A lysine at the tip of a hairpin, the usual attachment point for lipoic acid in this family, is the landmark of our site on a lipoyl-binding domain-containing protein from Planctomycetota. Every structure and outcome here reflects a prediction model's reading of the interface, and none was measured in a laboratory.

The target: MIKEIKMPDVGTTVESVILIKWLKKEGEQVKRGESICEVQTDKANVEIESIASGVLLKQIVAEDSEISVGTIIAYIGEPGESIPK

The starting design, a 93-residue helical minibinder: SRRARRELLAAQRRAFGEELGGNPAAVRALEEFERENAELLARGFARAGDDPEAIEAVRRAHMLRLKFYIFRKFPDDPEVKARFKRVRERVLQ

Computed backbone of the complex, before any changes:
């Protein structure tokens, strides 16, 4: 089952953040609770943890781009699993 | 593209000068930000090429990074924050 990783509310007053860098590559195994990317906010840089275990099938958002809170930033699933879109 | 980058920086400096030019600390913060982020911005526009959607994404990300920089520098100054919101609106229109 494909799991969608959405940009969570990171305790800031802003609706958007900047993706600084990915910490996991597409094809890499990820465990629940592992950091998968780092984002910039109005207060601090924050690492975003995966809510699911599996393979990082797709990085949706490019580094240095804006991410709105609540948007899908990655797909996690089983190796070779078809992703939406 | 280099033209899109020049246009963004010109619009930013014009709007910032009109809204915050009378605040020396804010002017220094803008100068610091531009210096520290020049390479990142150049790479962003180089990757975007002439794709209008990609160019706009670079512009939005740049102005958001500047917002974060200004808001971190002036956390207890609602006037600077309000004036910077107008800067960003003017640049991104």

That lysine, target K43, lay in a loop running from T41 to A44. From the binder's third helix, R72 hydrogen-bonded to the backbone of target T41 and A44 and to N45, while F68 lay against target V14, V17, I18, Q40, T41 and D42. Binder L64 covered target S16, V17, I18 and E66, and binder R60 formed a salt bridge with that glutamate. Binder R65 leaned on target I18 and hydrogen-bonded to the backbone of target D64, which also touched L40 of the binder's second helix.

All mutations below are in the binder. Each variant was made from the current lead, initially the starting design, and compared with it.

The R60K/R72I variant was predicted to perform far worse than the current lead. No reliable binding mode emerged. Lysine kept the charge that paired with target E66, but isoleucine could not replace arginine's hydrogen bonds to the loop. Either change could have contributed.

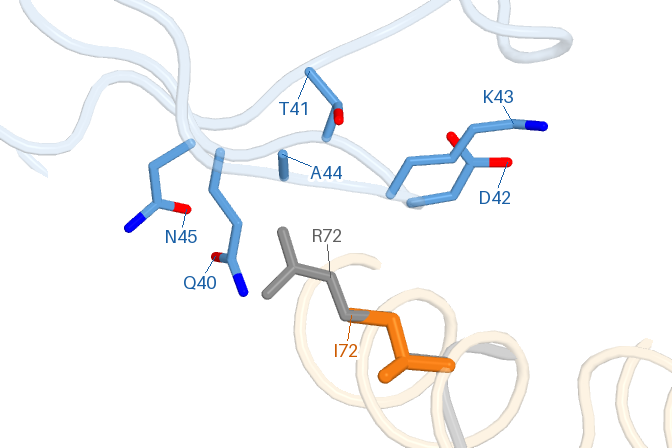
R72I laid onto the earlier pose near target Q40 to N45, with the old side chain gray, the new one orange and target residues blue. Only one of the repeated predictions is pictured each time, with dashes for its possible hydrogen bonds; a bond that most other predictions lack is treated as absent in the text.

With L64N, the modelled complex became much less stable. The binder had no convincing placement, perhaps because a short amide made a poor substitute for leucine against target V17 and I18.

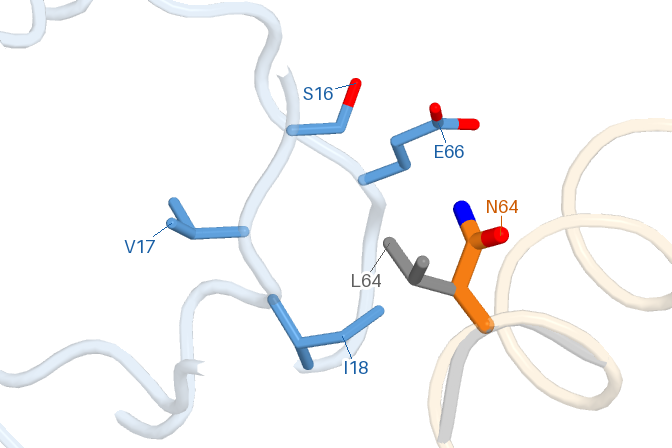
L64N laid onto the earlier pose beside target S16, V17, I18 and E66.

L64H/R72K sharply reduced predicted affinity. The pose was again uncertain. Histidine brought a polar ring to leucine's nonpolar contacts, and lysine, though positive, lacked the broad guanidinium group that lets arginine reach several acceptors at once.

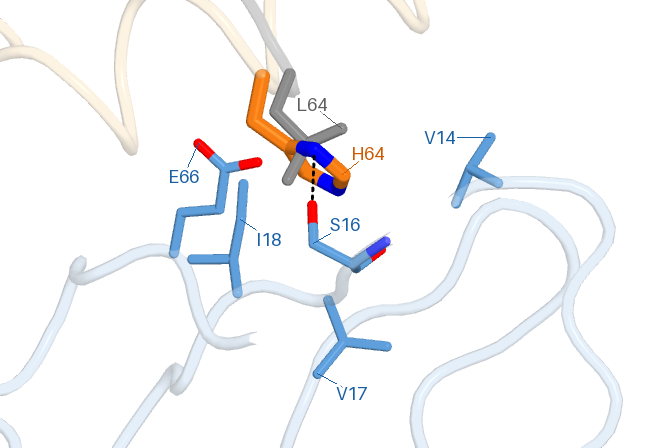
L64H with target V14, S16, V17, I18 and E66.

The prediction placed L40A/R65H/F68Q far below the current lead. It yielded no dependable pose. The mutations shortened both side chains touching target D64 and removed the ring beside target V14, V17 and I18, so their costs could not be separated.

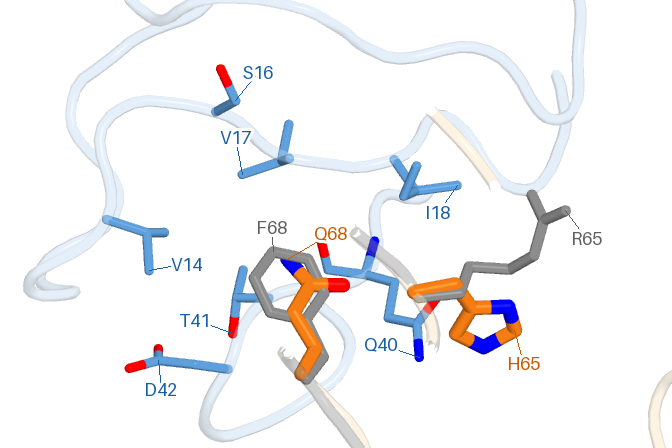
F68Q and R65H laid onto the earlier pose near target V14, S16 to I18 and Q40 to D42.

With R47N/R72E, the binder was expected to bind much less tightly. Its position could not be established. Binder R47, on the second helix, had made no lasting contact, so suspicion fell on R72E, which offered a carboxylate to backbone carbonyls that needed donors.

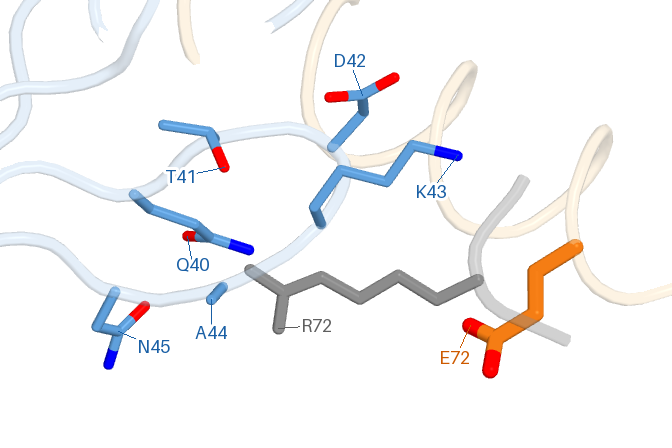
R72E with target Q40 to N45.

R65T performed far worse than the current lead in the model. No trustworthy pose remained. Threonine was probably too short both to cover target I18 and to reach the backbone of target D64.

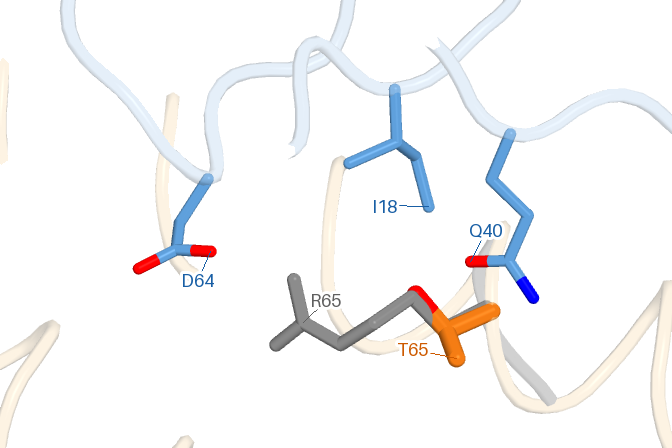
R65T with target I18, Q40 and D64.

Given L64M, the complex was predicted to be much less stable. It had no well-defined arrangement. Methionine is as nonpolar as leucine, which suggested that shape mattered at this spot beside target I18.

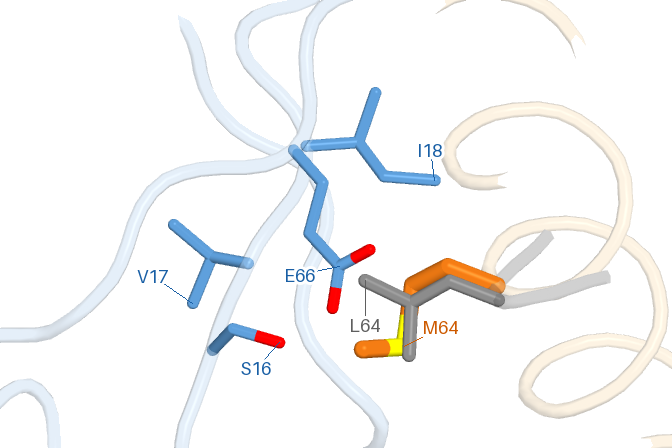
L64M with target S16, V17, I18 and E66.

G44M enhanced predicted affinity. This glycine in the binder's second helix had no regular contact, whereas methionine reached target D64. The gain plausibly came from filling empty space, and perhaps from steadying the helix, which glycine tends to weaken. M44 was carried forward.

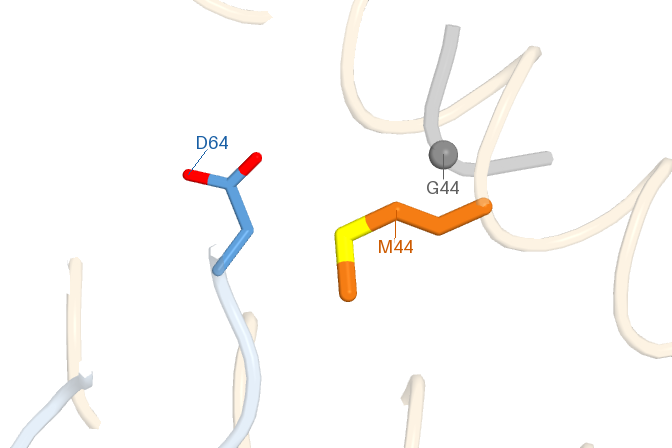
G44M with target D64.

R14E/A38K/A61V ranked far below the current lead in the prediction. Binder positions 14 and 38, on the first and second helices, made no steady contact before or after. On the third helix, A61 had grazed target I18, D64 and E66, and valine now pressed on E66. Meanwhile binder L40 and M44 both lost target D64, a possible source of the decline.

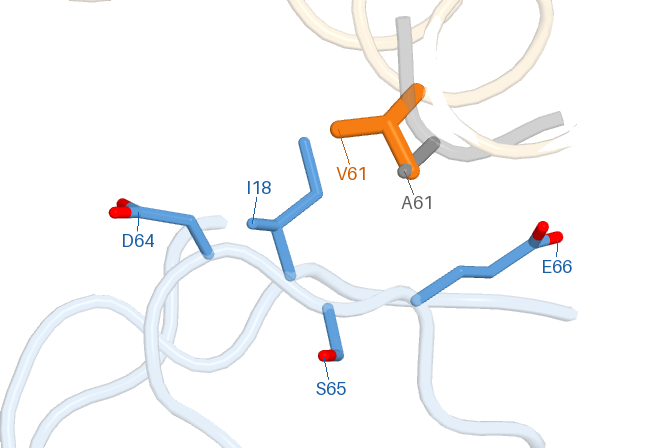
A61V with target I18, D64, S65 and E66.

With L40R/R65Y, the modelled binder appeared to hold the target more tightly. Arginine kept leucine's contact with target D64. Tyrosine retained target I18, added I20 and Q40, and both packed against and hydrogen-bonded to D64. A ring with a polar tip seemed well suited to this mixed surface, though neither mutation was tested alone. Binder R47 also gained a salt bridge to target D64, while binder L64 lost target V17. Both mutations joined the current lead.

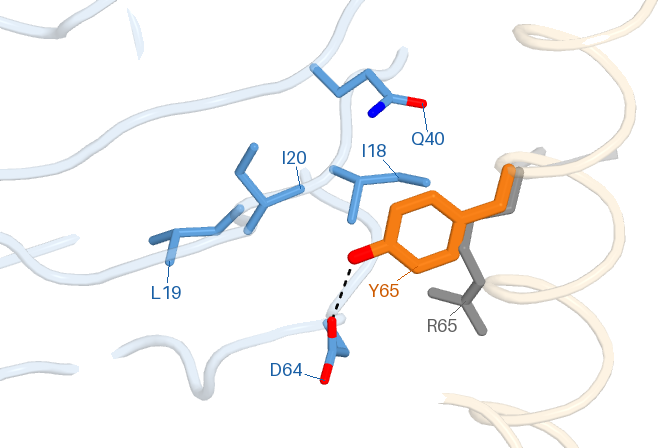
R65Y with target I18, L19, I20, Q40 and D64.

A61P was predicted to perform on par with the current lead. Proline, like alanine, only brushed target I18 and D64, and the faint contact with E66 disappeared. Proline often disrupts helices, but no clear cost showed here. It was not kept.

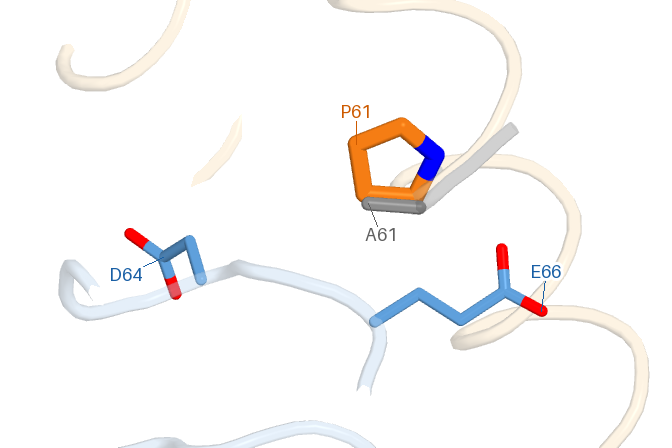
A61P with target D64 and E66.

Once the binder acquired R5E/A61V/Y65R, the computed complex was much less stable. Binder position 5, on the first helix, stayed out of contact, and valine packed against target I18, S65 and E66. Arginine at 65 kept target I18 and formed a salt bridge with D64, but gave up I20 and Q40, and binder R40 lost D64. The new charge pair may not have made up for the tyrosine's wider coverage.

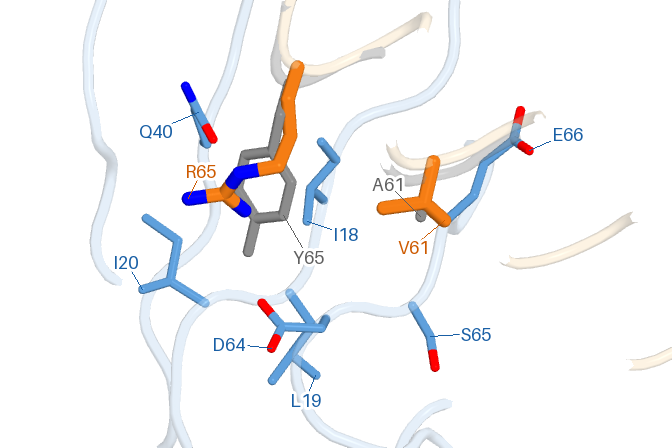
Y65R and A61V with target I18 to I20, Q40 and D64 to E66.

L64M/Y65A/F68V greatly reduced predicted affinity. No credible pose was found. Both aromatic rings around target I18 and Q40 had given way to small side chains, and L64M had already fared badly alone.

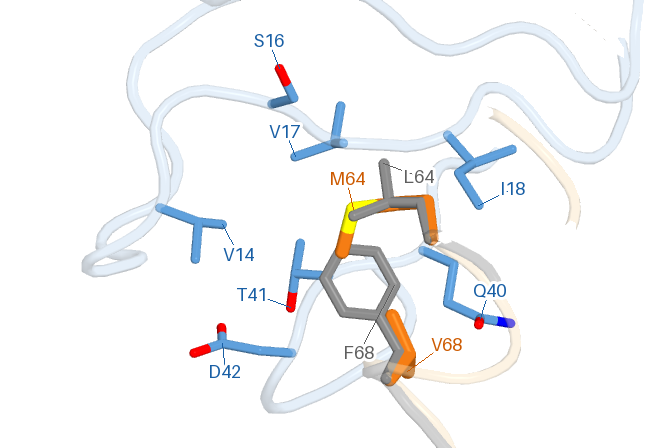
F68V and L64M laid onto the earlier pose near target V14, S16 to I18 and Q40 to D42.

The model placed L64S below the current lead. Serine still touched target I18 and hydrogen-bonded to E66, but lost S16. Elsewhere, binder F71 reached target D42 and binder R88 paired with target E66. These additions apparently did not repay the loss of leucine's packing. Serine did less harm than the other replacements here, although those were tried in different sequence contexts.

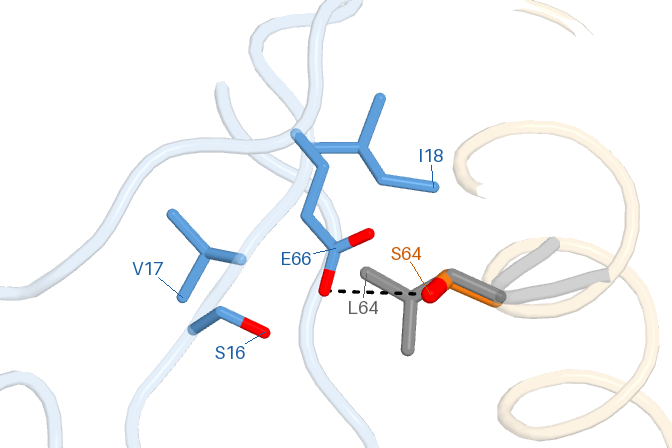
L64S with target S16, V17, I18 and E66.

With R43Q/R47M/F68Y, the binder was predicted to bind far less tightly. Its placement became unreliable. Binder R43, on the second helix, had made no steady contact, but R47M removed a salt bridge to target D64, and F68Y added a hydroxyl to a closely surrounded ring. No single cause could be assigned.

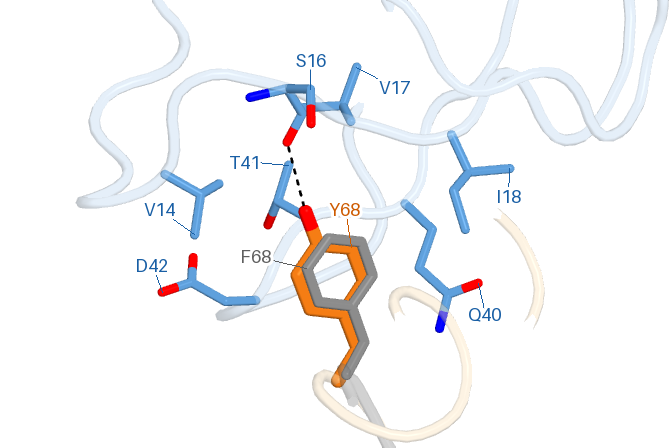
F68Y with target V14, S16 to I18 and Q40 to D42.

R47D/Y65F/F68R performed far worse than the current lead in the prediction. It did not settle into a clear pose. Aspartate put like charge near target D64, phenylalanine lacked the hydroxyl to hydrogen-bond with it, and arginine brought charge to the nonpolar patch of target V14, V17 and I18.

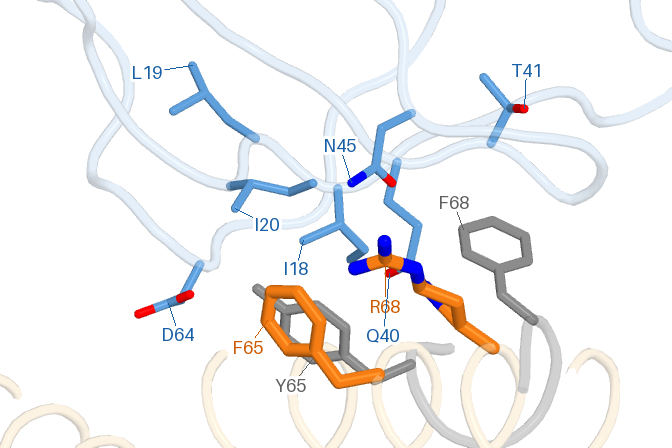
F68R and Y65F with target I18 to I20, Q40, T41, N45 and D64.

Given R14E/M44L/A61V, the complex was expected to be more stable. Binder E14 made no steady contact, leucine kept methionine's hold on target D64, and valine packed against target I18 and S65. Yet binder R40, R47 and Y65 lost packing or a salt bridge with target D64, so the contacts did not fully explain the gain. R14E and A61V had also appeared in poorer variants, suggesting that context mattered. All three were carried forward.

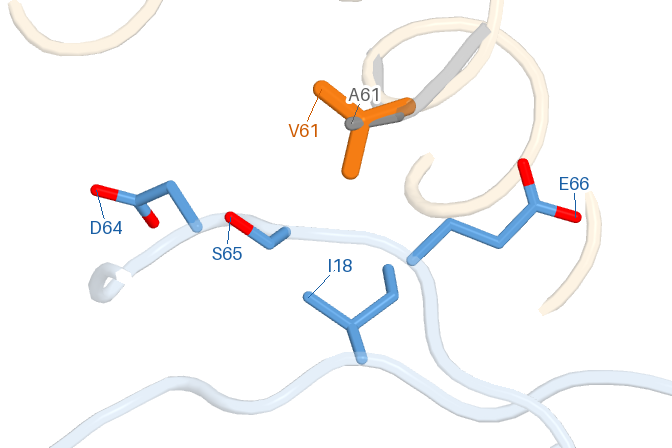
A61V with target I18, D64, S65 and E66.

R60Q/R72M markedly reduced predicted affinity. The binder shifted on the target. Glutamine merely grazed target E66 where arginine had formed a salt bridge, and methionine only skimmed target D42 and K43, with none of the hydrogen bonds to T41, A44 and N45. Two polar anchors had gone together.

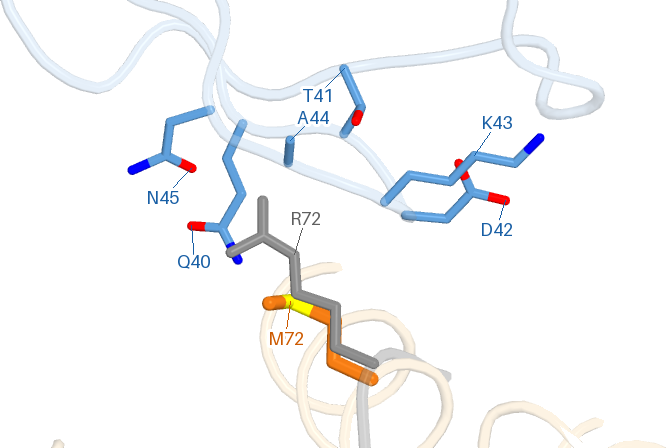
R72M with target Q40 to N45.

The best design overall therefore carried R14E/L40R/G44L/A61V/R65Y. It ranked far above the start, with a confidently predicted interface.

Its sequence: SRRARRELLAAQREAFGEELGGNPAAVRALEEFERENAERLARLFARAGDDPEAIEAVRRVHMLYLKFYIFRKFPDDPEVKARFKRVRERVLQ

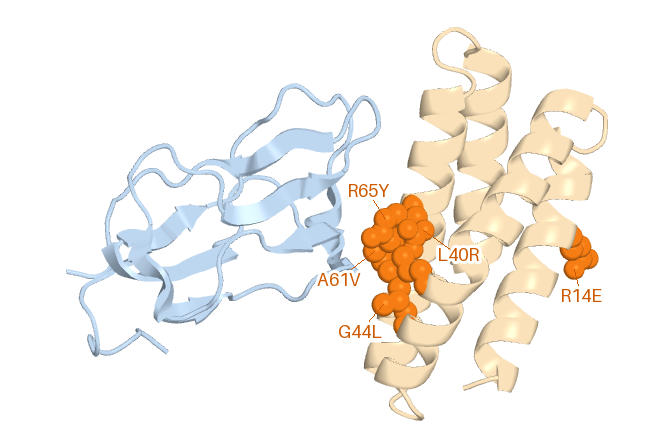
The whole final complex, with the target pale blue, the binder pale orange and side chains that differ from the start as orange spheres.

For this target, the predictions favored nonpolar packing around target I18, flanked by polar anchors. The binder's third helix supplied most of it: leucine at 64, tyrosine at 65 spanning target I18, I20, Q40 and D64, and phenylalanine at 68 between target V14 and the lysine's loop. Valine fitted at 61, though its benefit was never isolated. Arginine at 60 paired with target E66, and arginine at 72 donated hydrogen bonds to the loop backbone and target N45.

On the binder's second helix, the predictions favored methionine or leucine at 44 against target D64. Positive charge suited this acidic edge: in the best design, binder R43 formed a salt bridge with target D64 and binder R47 hydrogen-bonded to the backbone of target E63.

The changes to avoid were replacing binder L64, even with methionine, and putting a small side chain at 65. Every variant that altered binder R60, F68 or R72 was also predicted to be far worse, although each carried other mutations too.